Shaping an antibody against a bacterial 1,4-alpha-glucan branching enzyme

The surface this antibody Fv covers is a patch of strands and loops, where aromatic and aliphatic side chains lie among polar and charged ones. It belongs to a bacterial 1,4-alpha-glucan branching enzyme, of which the sequence here may be a single domain.

Target sequence: MTSLSKKTKDHEEIKNWAEQRDGKPAQVANTSAKKETGILRIDFPPYDPEKLEEISWDDFFKKFDAENLVFLYQDETSEGGTSYFNKFIYEEDDE

Starting design: VH: QVQLVQSGAEVKKPGASVKVSCKAFGYTFTDSGIHWVRQAPGQGLEWVGWIDPKDGKTNYAQKFQGRVTMTRDTSISTAYMELSRLRSDDTAVYYCARFDLASASLDIWGQGTMVTVSS VL: DIQMTQSPSSVSASVGDRVTIACRASESIEYYLNWYQQRPGKAPQLLIYAADELQSGVPSRFSGSGSGTDFTLTINSLQPEDFATYYCQQSVKMPFTFGGGTKLEIK

Computed backbone of the complex, before any changes:
Amino acid sequence: MTSLSKKTKDHEEIKNWAEQRDGKPAQVANTSAKKETGILRIDFPPYDPEKLEEISWDDFFKKFDAENLVFLYQDETSEGGTSYFNKFIYEEDDE
Amino acid sequence: QVQLVQSGAEVKKPGASVKVSCKAFGYTFTDSGIHWVRQAPGQGLEWVGWIDPKDGKTNYAQKFQGRVTMTRDTSISTAYMELSRLRSDDTAVYYCARFDLASASLDIWGQGTMVTVSS
Amino acid sequence: DIQMTQSPSSVSASVGDRVTIACRASESIEYYLNWYQQRPGKAPQLLIYAADELQSGVPSRFSGSGSGTDFTLTINSLQPEDFATYYCQQSVKMPFTFGGGTKLEIK
Repeated sequence: MTSLSKKTKDHEEIKNWAEQRDGKPAQVANTSAKKETGILRIDFPPYDPEKLEEISWDDFFKKFDAENLVFLYQDETSEGGTSYFNKFIYEEDDE
Repeated sequence: QVQLVQSGAEVKKPGASVKVSCKAFGYTFTDSGIHWVRQAPGQGLEWVGWIDPKDGKTNYAQKFQGRVTMTRDTSISTAYMELSRLRSDDTAVYYCARFDLASASLDIWGQGTMVTVSS
Repeated sequence: DIQMTQSPSSVSASVGDRVTIACRASESIEYYLNWYQQRPGKAPQLLIYAADELQSGVPSRFSGSGSGTDFTLTINSLQPEDFATYYCQQSVKMPFTFGGGTKLEIK
């Protein structure tokens, strides 16, 4: 059994994976409310501020921890190149 | 803005070959793999193969191995699929599609090219 | 190769109904499950990726769920434009494989 994905809650692991790909912490536009970060994403070039708004890593990880999320990510695609695939899953839904 | 435009419909006799083109617009052609998927009339979707536009590496479904060749010309942002020794059950619409690395999905499809094989 | 089994093969429903389409993989594909919509005479269009993520521009009445081997596409409050064939597809390894499709007919 070979898994293509890795899972982590480690902040530095997430930050390193994203920054190695020029990824930035972001939220989906128009999903924040009342000083609360909205739906989390990693934004990769070419950036589109109409869809994803950049936030700080501090705000990103505050929301990530508060929602009890797990970061699922892939290093290489099925095509054999660098992957940008990532997904946030609720820990209670994780297997 | 982002799109894949395919060459026009083809009518071929059994035993001939066909070469379908797929030109990319609105994105960097070498950043995304091109997959070919066919659909016989009234049937489902069948994966034919893939090409990496960056280095030309390919992978073909076993049933097409030895009959299909996928190539590209990066100077004109165009991928090609050539299918040889055509037979009537190769009659299908042939699609090219872009593999998006973030979604791990075929997010942009060409309009399709009908290839009809008849005697 | 990973076999994708889709059910039902067709369904007939009324505007406003809730429709559920199932897809099962022959081995775990984790979250690498995509859904495509194909209207008659048109190319397939990406609807959902990563099992449950809506593609940009897709109406919120569409949703996906599942992981591993069992996946579901749900259409809440069916609309006339949802008449189409729906395909699931795994992208965990080549050859990429598709479910047999579900033809949705609107009564």

All structures and outcomes here come from computation, and none is measured. Numbering is sequential along each chain, with no antibody numbering scheme. Each step mutates the baseline, meaning the best design so far.

Step 1. Light-chain Tyr31, in CDR-L1, rests against target Leu72, Lys87 and Ile89. Is predicted binding lost with Tyr31Arg?

Result: Yes, it declines sharply, and the baseline stays. The variant cannot be placed reliably on the target. Arginine plausibly suits neither the hydrophobic side chains nor the positive lysine of this patch.

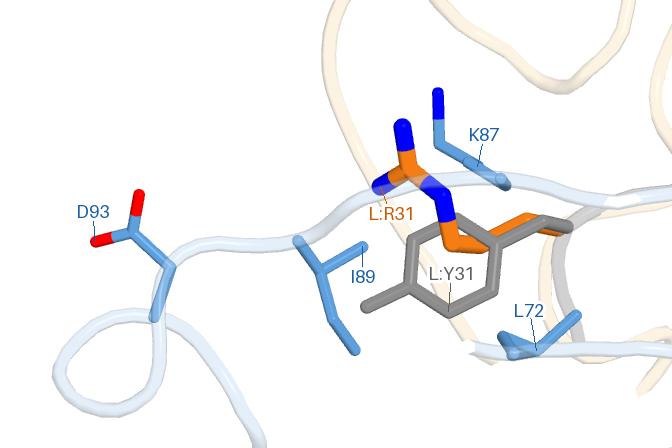
Light-chain Tyr31Arg overlaid on the baseline pose near target Leu72, Lys87 and Ile89, with the old side chain gray, the new one orange and target residues blue. In every panel, a dashed line is a polar contact in that particular model; the description keeps to bonds found in a majority of the models.

Step 2. Heavy-chain Trp50, in CDR-H2, lies against target Glu79 and hydrogen-bonds to it. Is the Trp50Arg variant expected to bind worse?

Result: No, about equally, and the baseline is unchanged. Arginine only grazes Glu79, forming no salt bridge. Heavy-chain His35 loses its hydrogen bond to that glutamate, and heavy-chain Phe99 leaves target Thr77 and Glu79. The contacts do not explain why this costs so little.

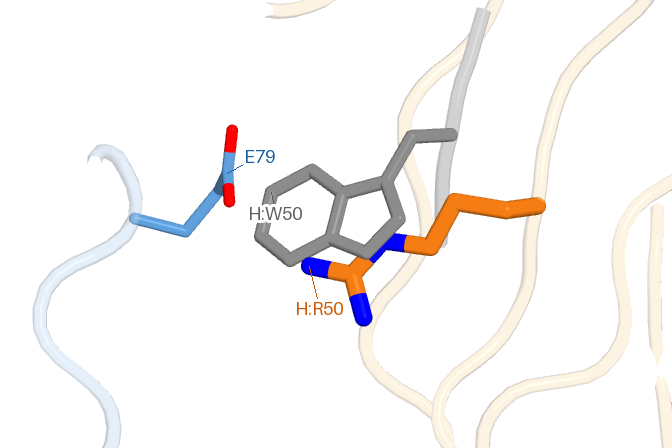
Heavy-chain Trp50Arg beside target Glu79.

Step 3. Light-chain Tyr32, in CDR-L1, contacts target Leu4, Gln74 and Phe85 and hydrogen-bonds to Ser5 and Gln74. Light-chain Met94, in CDR-L3, touches target Glu79. True or false: Tyr32Phe with Met94Leu would boost predicted affinity.

Result: True, it goes up, and both mutations enter the baseline. Phe32 keeps target Gln74 and Phe85 without the hydrogen bonds, while Leu94 brushes target Ser78. Light-chain Val92 trades contact with target Leu4 for a backbone hydrogen bond to Ser3, and heavy-chain Trp50 loses its bond to target Glu79. The tyrosine hydroxyl appears dispensable, though neither mutation can be credited alone.

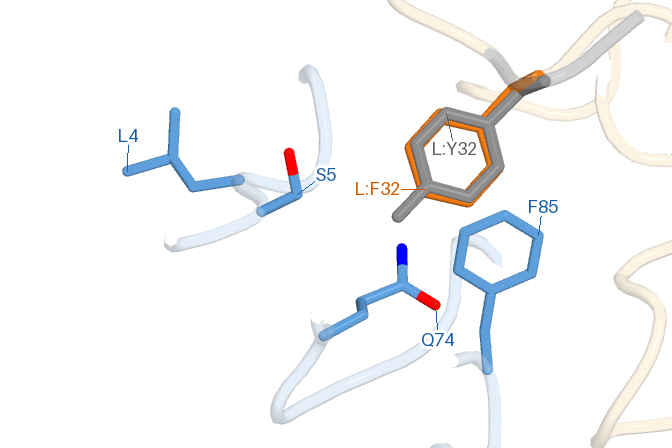
Light-chain Tyr32Phe among target Leu4, Ser5, Gln74 and Phe85.

Step 4. Light-chain Phe32 now sits against target Gln74 and Phe85. Is modelled binding lost with Phe32Thr?

Result: Yes, it declines, so phenylalanine stays. Threonine scarcely reaches either residue, and light-chain Val92 loses a backbone hydrogen bond to target Ser3. The short side chain probably leaves the ring's space unfilled.

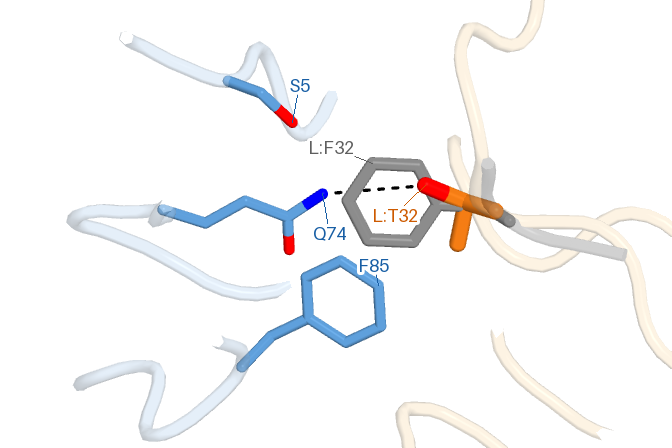
Light-chain Phe32Thr with target Ser5, Gln74 and Phe85.

Step 5. Light-chain Phe32Trp enlarges the ring that meets target Gln74 and Phe85. Is this variant predicted to bind worse?

Result: Yes, far worse, and the baseline holds. No dependable arrangement of the complex emerges. Tryptophan may be too bulky, which together with the threonine result suggests a space sized for one ring.

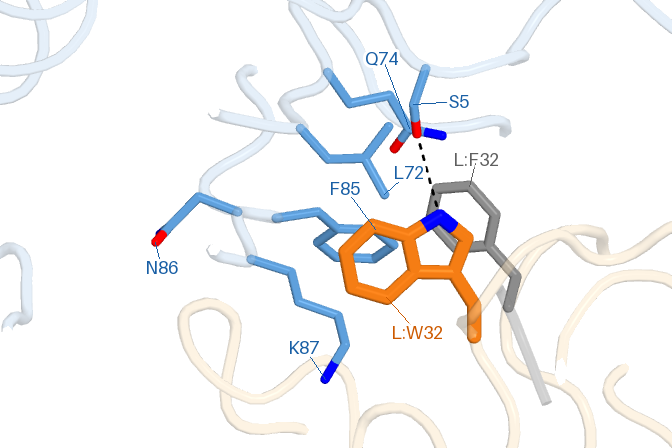
Light-chain Phe32Trp near target Ser5, Leu72, Gln74 and Phe85.

Step 6. Light-chain Val92, in CDR-L3, hydrogen-bonds through its backbone to target Ser3. True or false: Val92Asn would raise computed affinity.

Result: False; it falls steeply, and valine remains. Asparagine only skims target Thr2 and Ser78. Backbone hydrogen bonds also vanish from heavy-chain Leu101 to target Phe85 and from light-chain Ser91 to target Ser78, suggesting that this small polar residue disturbs the wider fit.

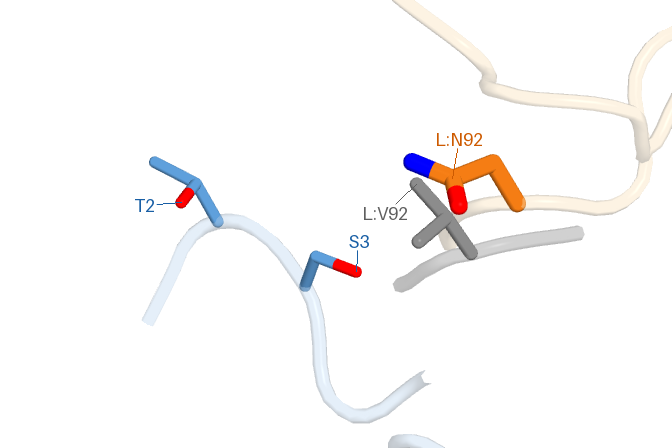
Light-chain Val92Asn beside target Thr2 and Ser3.

Step 7. Heavy-chain Phe99, in CDR-H3, leans on target Thr77 and Glu79. Is predicted binding lost with Phe99Tyr?

Result: Yes, it weakens, and the mutation is dropped. Tyrosine makes no lasting target contact. Despite new packing elsewhere, hydrogen bonds to target Ser78, Glu79 and Phe85 disappear. Perhaps the added hydroxyl cannot fit without displacing this target loop.

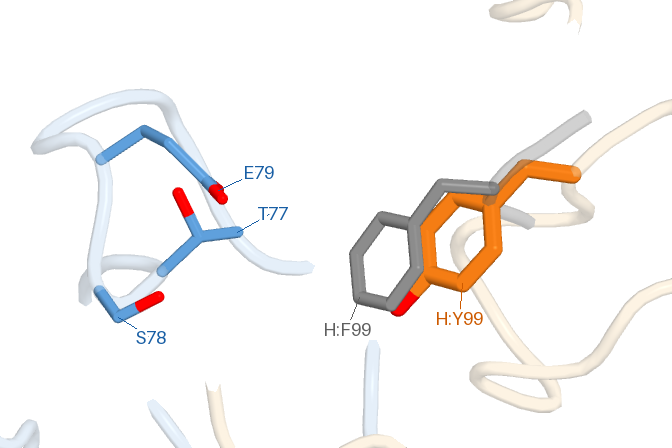
Heavy-chain Phe99Tyr with target Thr77, Ser78 and Glu79.

Step 8. Light-chain Val92Tyr puts a ring on the residue whose backbone holds target Ser3. Is this variant expected to bind worse?

Result: No, about equally, so the baseline keeps valine. Tyrosine lies against target Leu4 in place of the Ser3 bonds, and light-chain Glu30 now bonds to that serine. Heavy-chain Ala102 reaches target Phe44, while heavy-chain contacts with target Thr77 and Glu79 thin out. Gains and losses seem to cancel.

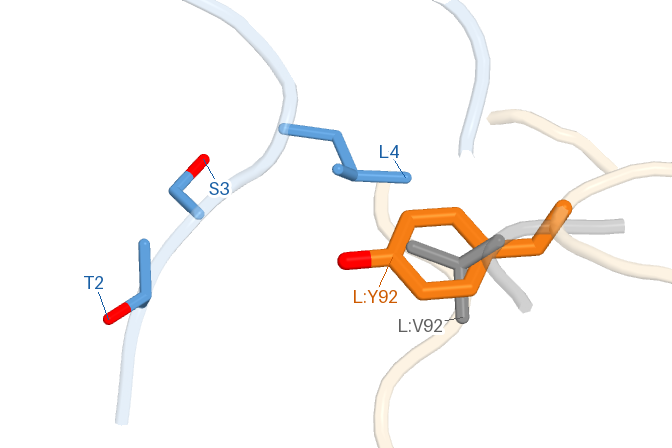
Light-chain Val92Tyr near target Thr2, Ser3 and Leu4.

Step 9. Heavy-chain Lys57, in CDR-H2, hydrogen-bonds to the backbone of target Glu79. Light-chain Ala50, in CDR-L2, touches target Phe85 and bonds through its own backbone to target Lys87. True or false: Lys57Asn with Ala50Val would boost modelled affinity.

Result: False; it drops greatly, and neither is kept. Asn57 has no stable partner on the target, and Val50 retains the Phe85 contact but loses the Lys87 bond. Target Phe85 also loses its bond to heavy-chain Leu101 and its contact with heavy-chain Ala104. Crowding by valine, loss of the lysine, or both could be responsible.

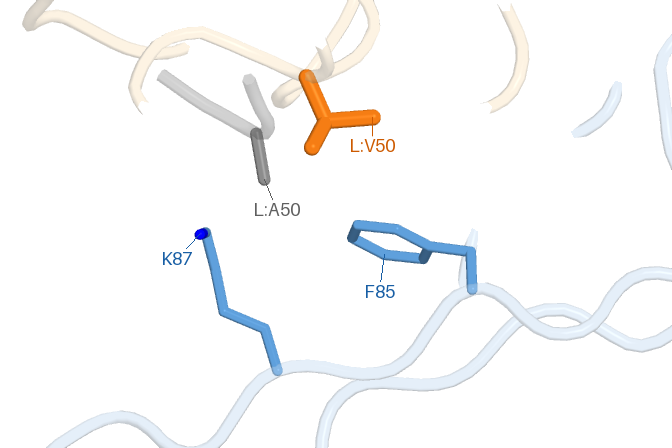
Light-chain Ala50Val beside target Phe85 and Lys87.

Step 10. Light-chain Tyr31 spans target Leu72, Lys87 and Ile89. Is computed binding lost with Tyr31Asn?

Result: Yes, by a wide margin, so tyrosine stays. Asparagine contacts only Leu72, and the backbone of light-chain Ala50 releases target Lys87. Since arginine also fares badly, these strands appear to need a broad aromatic face.

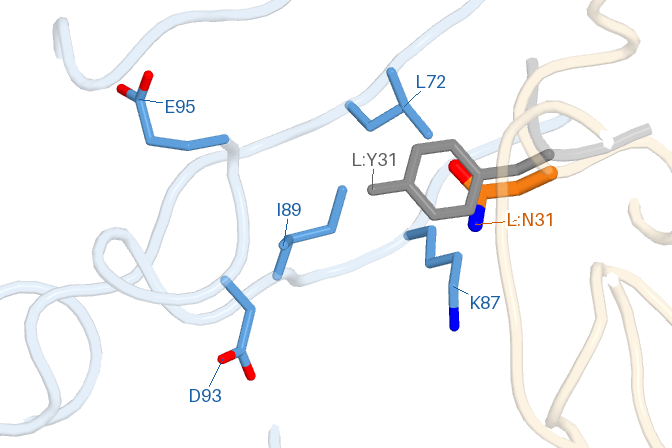
Light-chain Tyr31Asn with target Leu72, Lys87 and Ile89.

Step 11. Light-chain Ser91, in CDR-L3, uses its backbone to hydrogen-bond to target Ser78. Is the Ser91Phe variant predicted to bind worse?

Result: Yes, much worse, and the baseline stands. Phenylalanine finds no consistent target contact, heavy-chain His35 loses target Glu79, and heavy-chain Phe99 loses target Thr77 and Glu79. The ring probably distorts the neighbouring antibody loops.

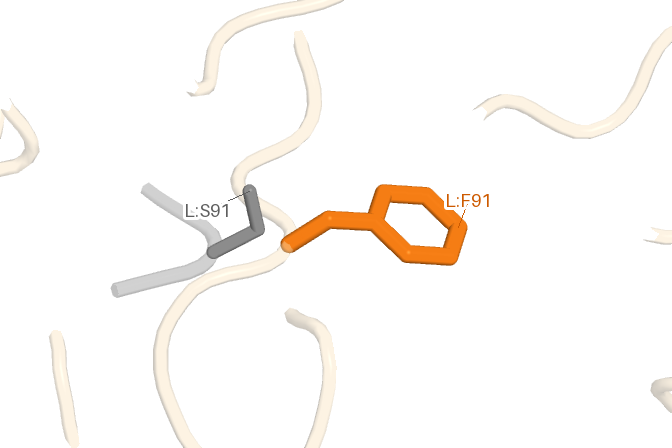
Light-chain Ser91Phe, with no target residue near enough to draw.

Step 12. Heavy-chain Ala102, in CDR-H3, makes only glancing contact with target Tyr84, Phe85 and Asn86. True or false: Ala102Phe would increase predicted affinity.

Result: True, it rises, and this becomes the baseline. The new ring meets target Phe44, and light-chain Val92 regains target Leu4. The added hydrophobic packing likely outweighs the backbone hydrogen bonds lost, from heavy-chain Leu101 to target Phe85 and from light-chain Val92 to target Ser3.

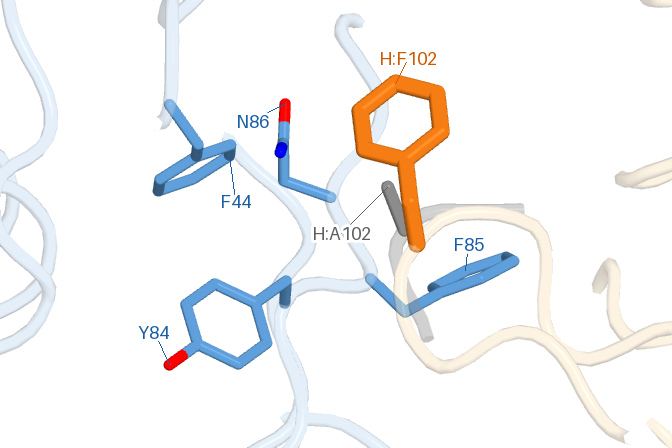
Heavy-chain Ala102Phe among target Phe44, Tyr84, Phe85 and Asn86.

Step 13. Light-chain Asp52, in CDR-L2, forms a salt bridge with target Lys87. Is modelled binding lost with Asp52Met?

Result: Yes, it declines, and aspartate is retained. Methionine lies along the lysine, which also loses its bond to the backbone of light-chain Ala50. Nonpolar contact seems a poor substitute for the charge pair.

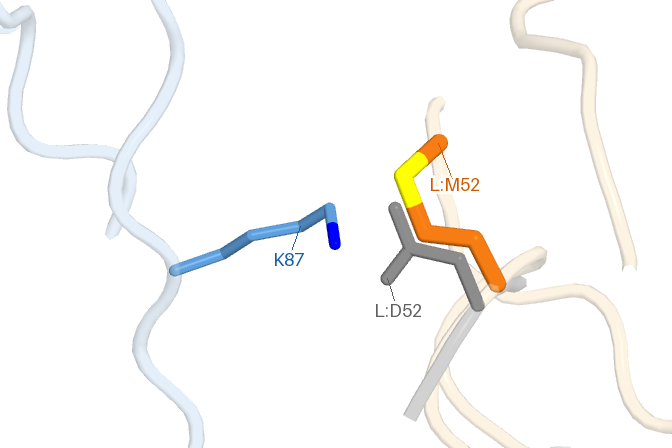
Light-chain Asp52Met beside target Lys87.

Step 14. Heavy-chain Leu101, in CDR-H3, rests on target Tyr84, and their backbones share a hydrogen bond. Is the Leu101Phe variant expected to bind worse?

Result: Yes, worse, leaving the baseline as it is. The ring touches target Thr77 and Tyr84, but the backbone bond is gone, and light-chain Val92 loses target Leu4. Extra bulk may hold the backbones apart.

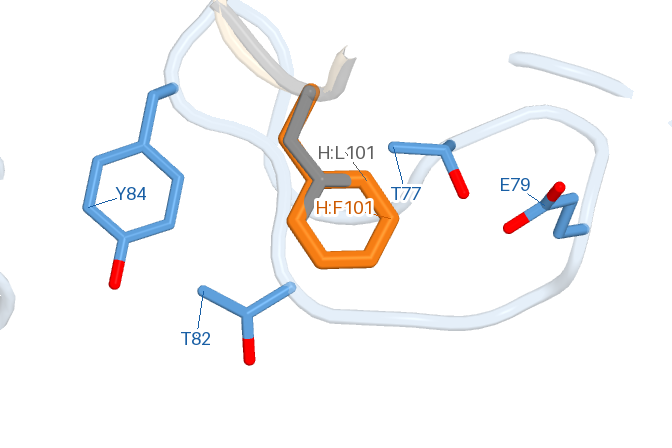
Heavy-chain Leu101Phe near target Thr77, Glu79, Thr82 and Tyr84.

Step 15. Heavy-chain Leu101 still has its packing and backbone bond with target Tyr84. True or false: Leu101Ala would boost computed affinity.

Result: True, it goes up, and alanine joins the baseline. It keeps both Tyr84 interactions and restores the bond to the backbone of target Phe85. A small side chain probably lets the backbones approach more closely.

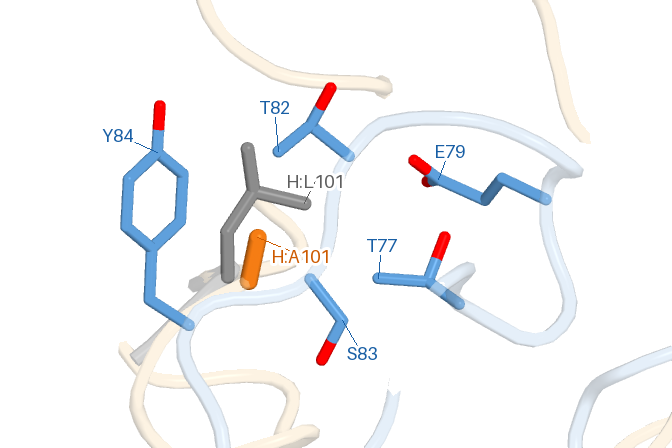
Heavy-chain Leu101Ala with target Thr77, Thr82, Ser83 and Tyr84.

The best design overall carries light-chain Tyr32Phe and Met94Leu with heavy-chain Leu101Ala and Ala102Phe. It is predicted to bind far better than the start, and its interface is modelled with confidence.

Final design: VH: QVQLVQSGAEVKKPGASVKVSCKAFGYTFTDSGIHWVRQAPGQGLEWVGWIDPKDGKTNYAQKFQGRVTMTRDTSISTAYMELSRLRSDDTAVYYCARFDAFSASLDIWGQGTMVTVSS VL: DIQMTQSPSSVSASVGDRVTIACRASESIEYFLNWYQQRPGKAPQLLIYAADELQSGVPSRFSGSGSGTDFTLTINSLQPEDFATYYCQQSVKLPFTFGGGTKLEIK

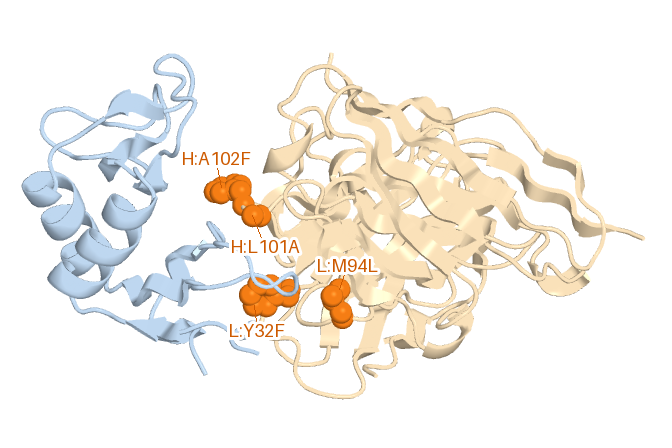
The whole final complex, with the target pale blue, the binder pale orange and side chains that differ from the start as orange spheres.

What does this target want from a binder? On the light chain, the predictions favor tyrosine at 31 across target Leu72, Lys87 and Ile89, a single aromatic ring at 32 against target Gln74 and Phe85, and an acid at 52 paired with target Lys87. On the heavy chain, they favor phenylalanine at 99 beside target Thr77 and Glu79, a small residue at 101 for backbone pairing with target Tyr84 and Phe85, and an aromatic at 102 reaching target Phe44 and Tyr84.

They tolerate arginine at heavy-chain 50 and tyrosine at light-chain 92, without gain. On the light chain they disfavor arginine or asparagine at 31, threonine or tryptophan at 32, methionine at 52, phenylalanine at 91 and asparagine at 92. They also count against heavy-chain tyrosine at 99 or phenylalanine at 101, and against combining heavy-chain Lys57Asn with light-chain Ala50Val.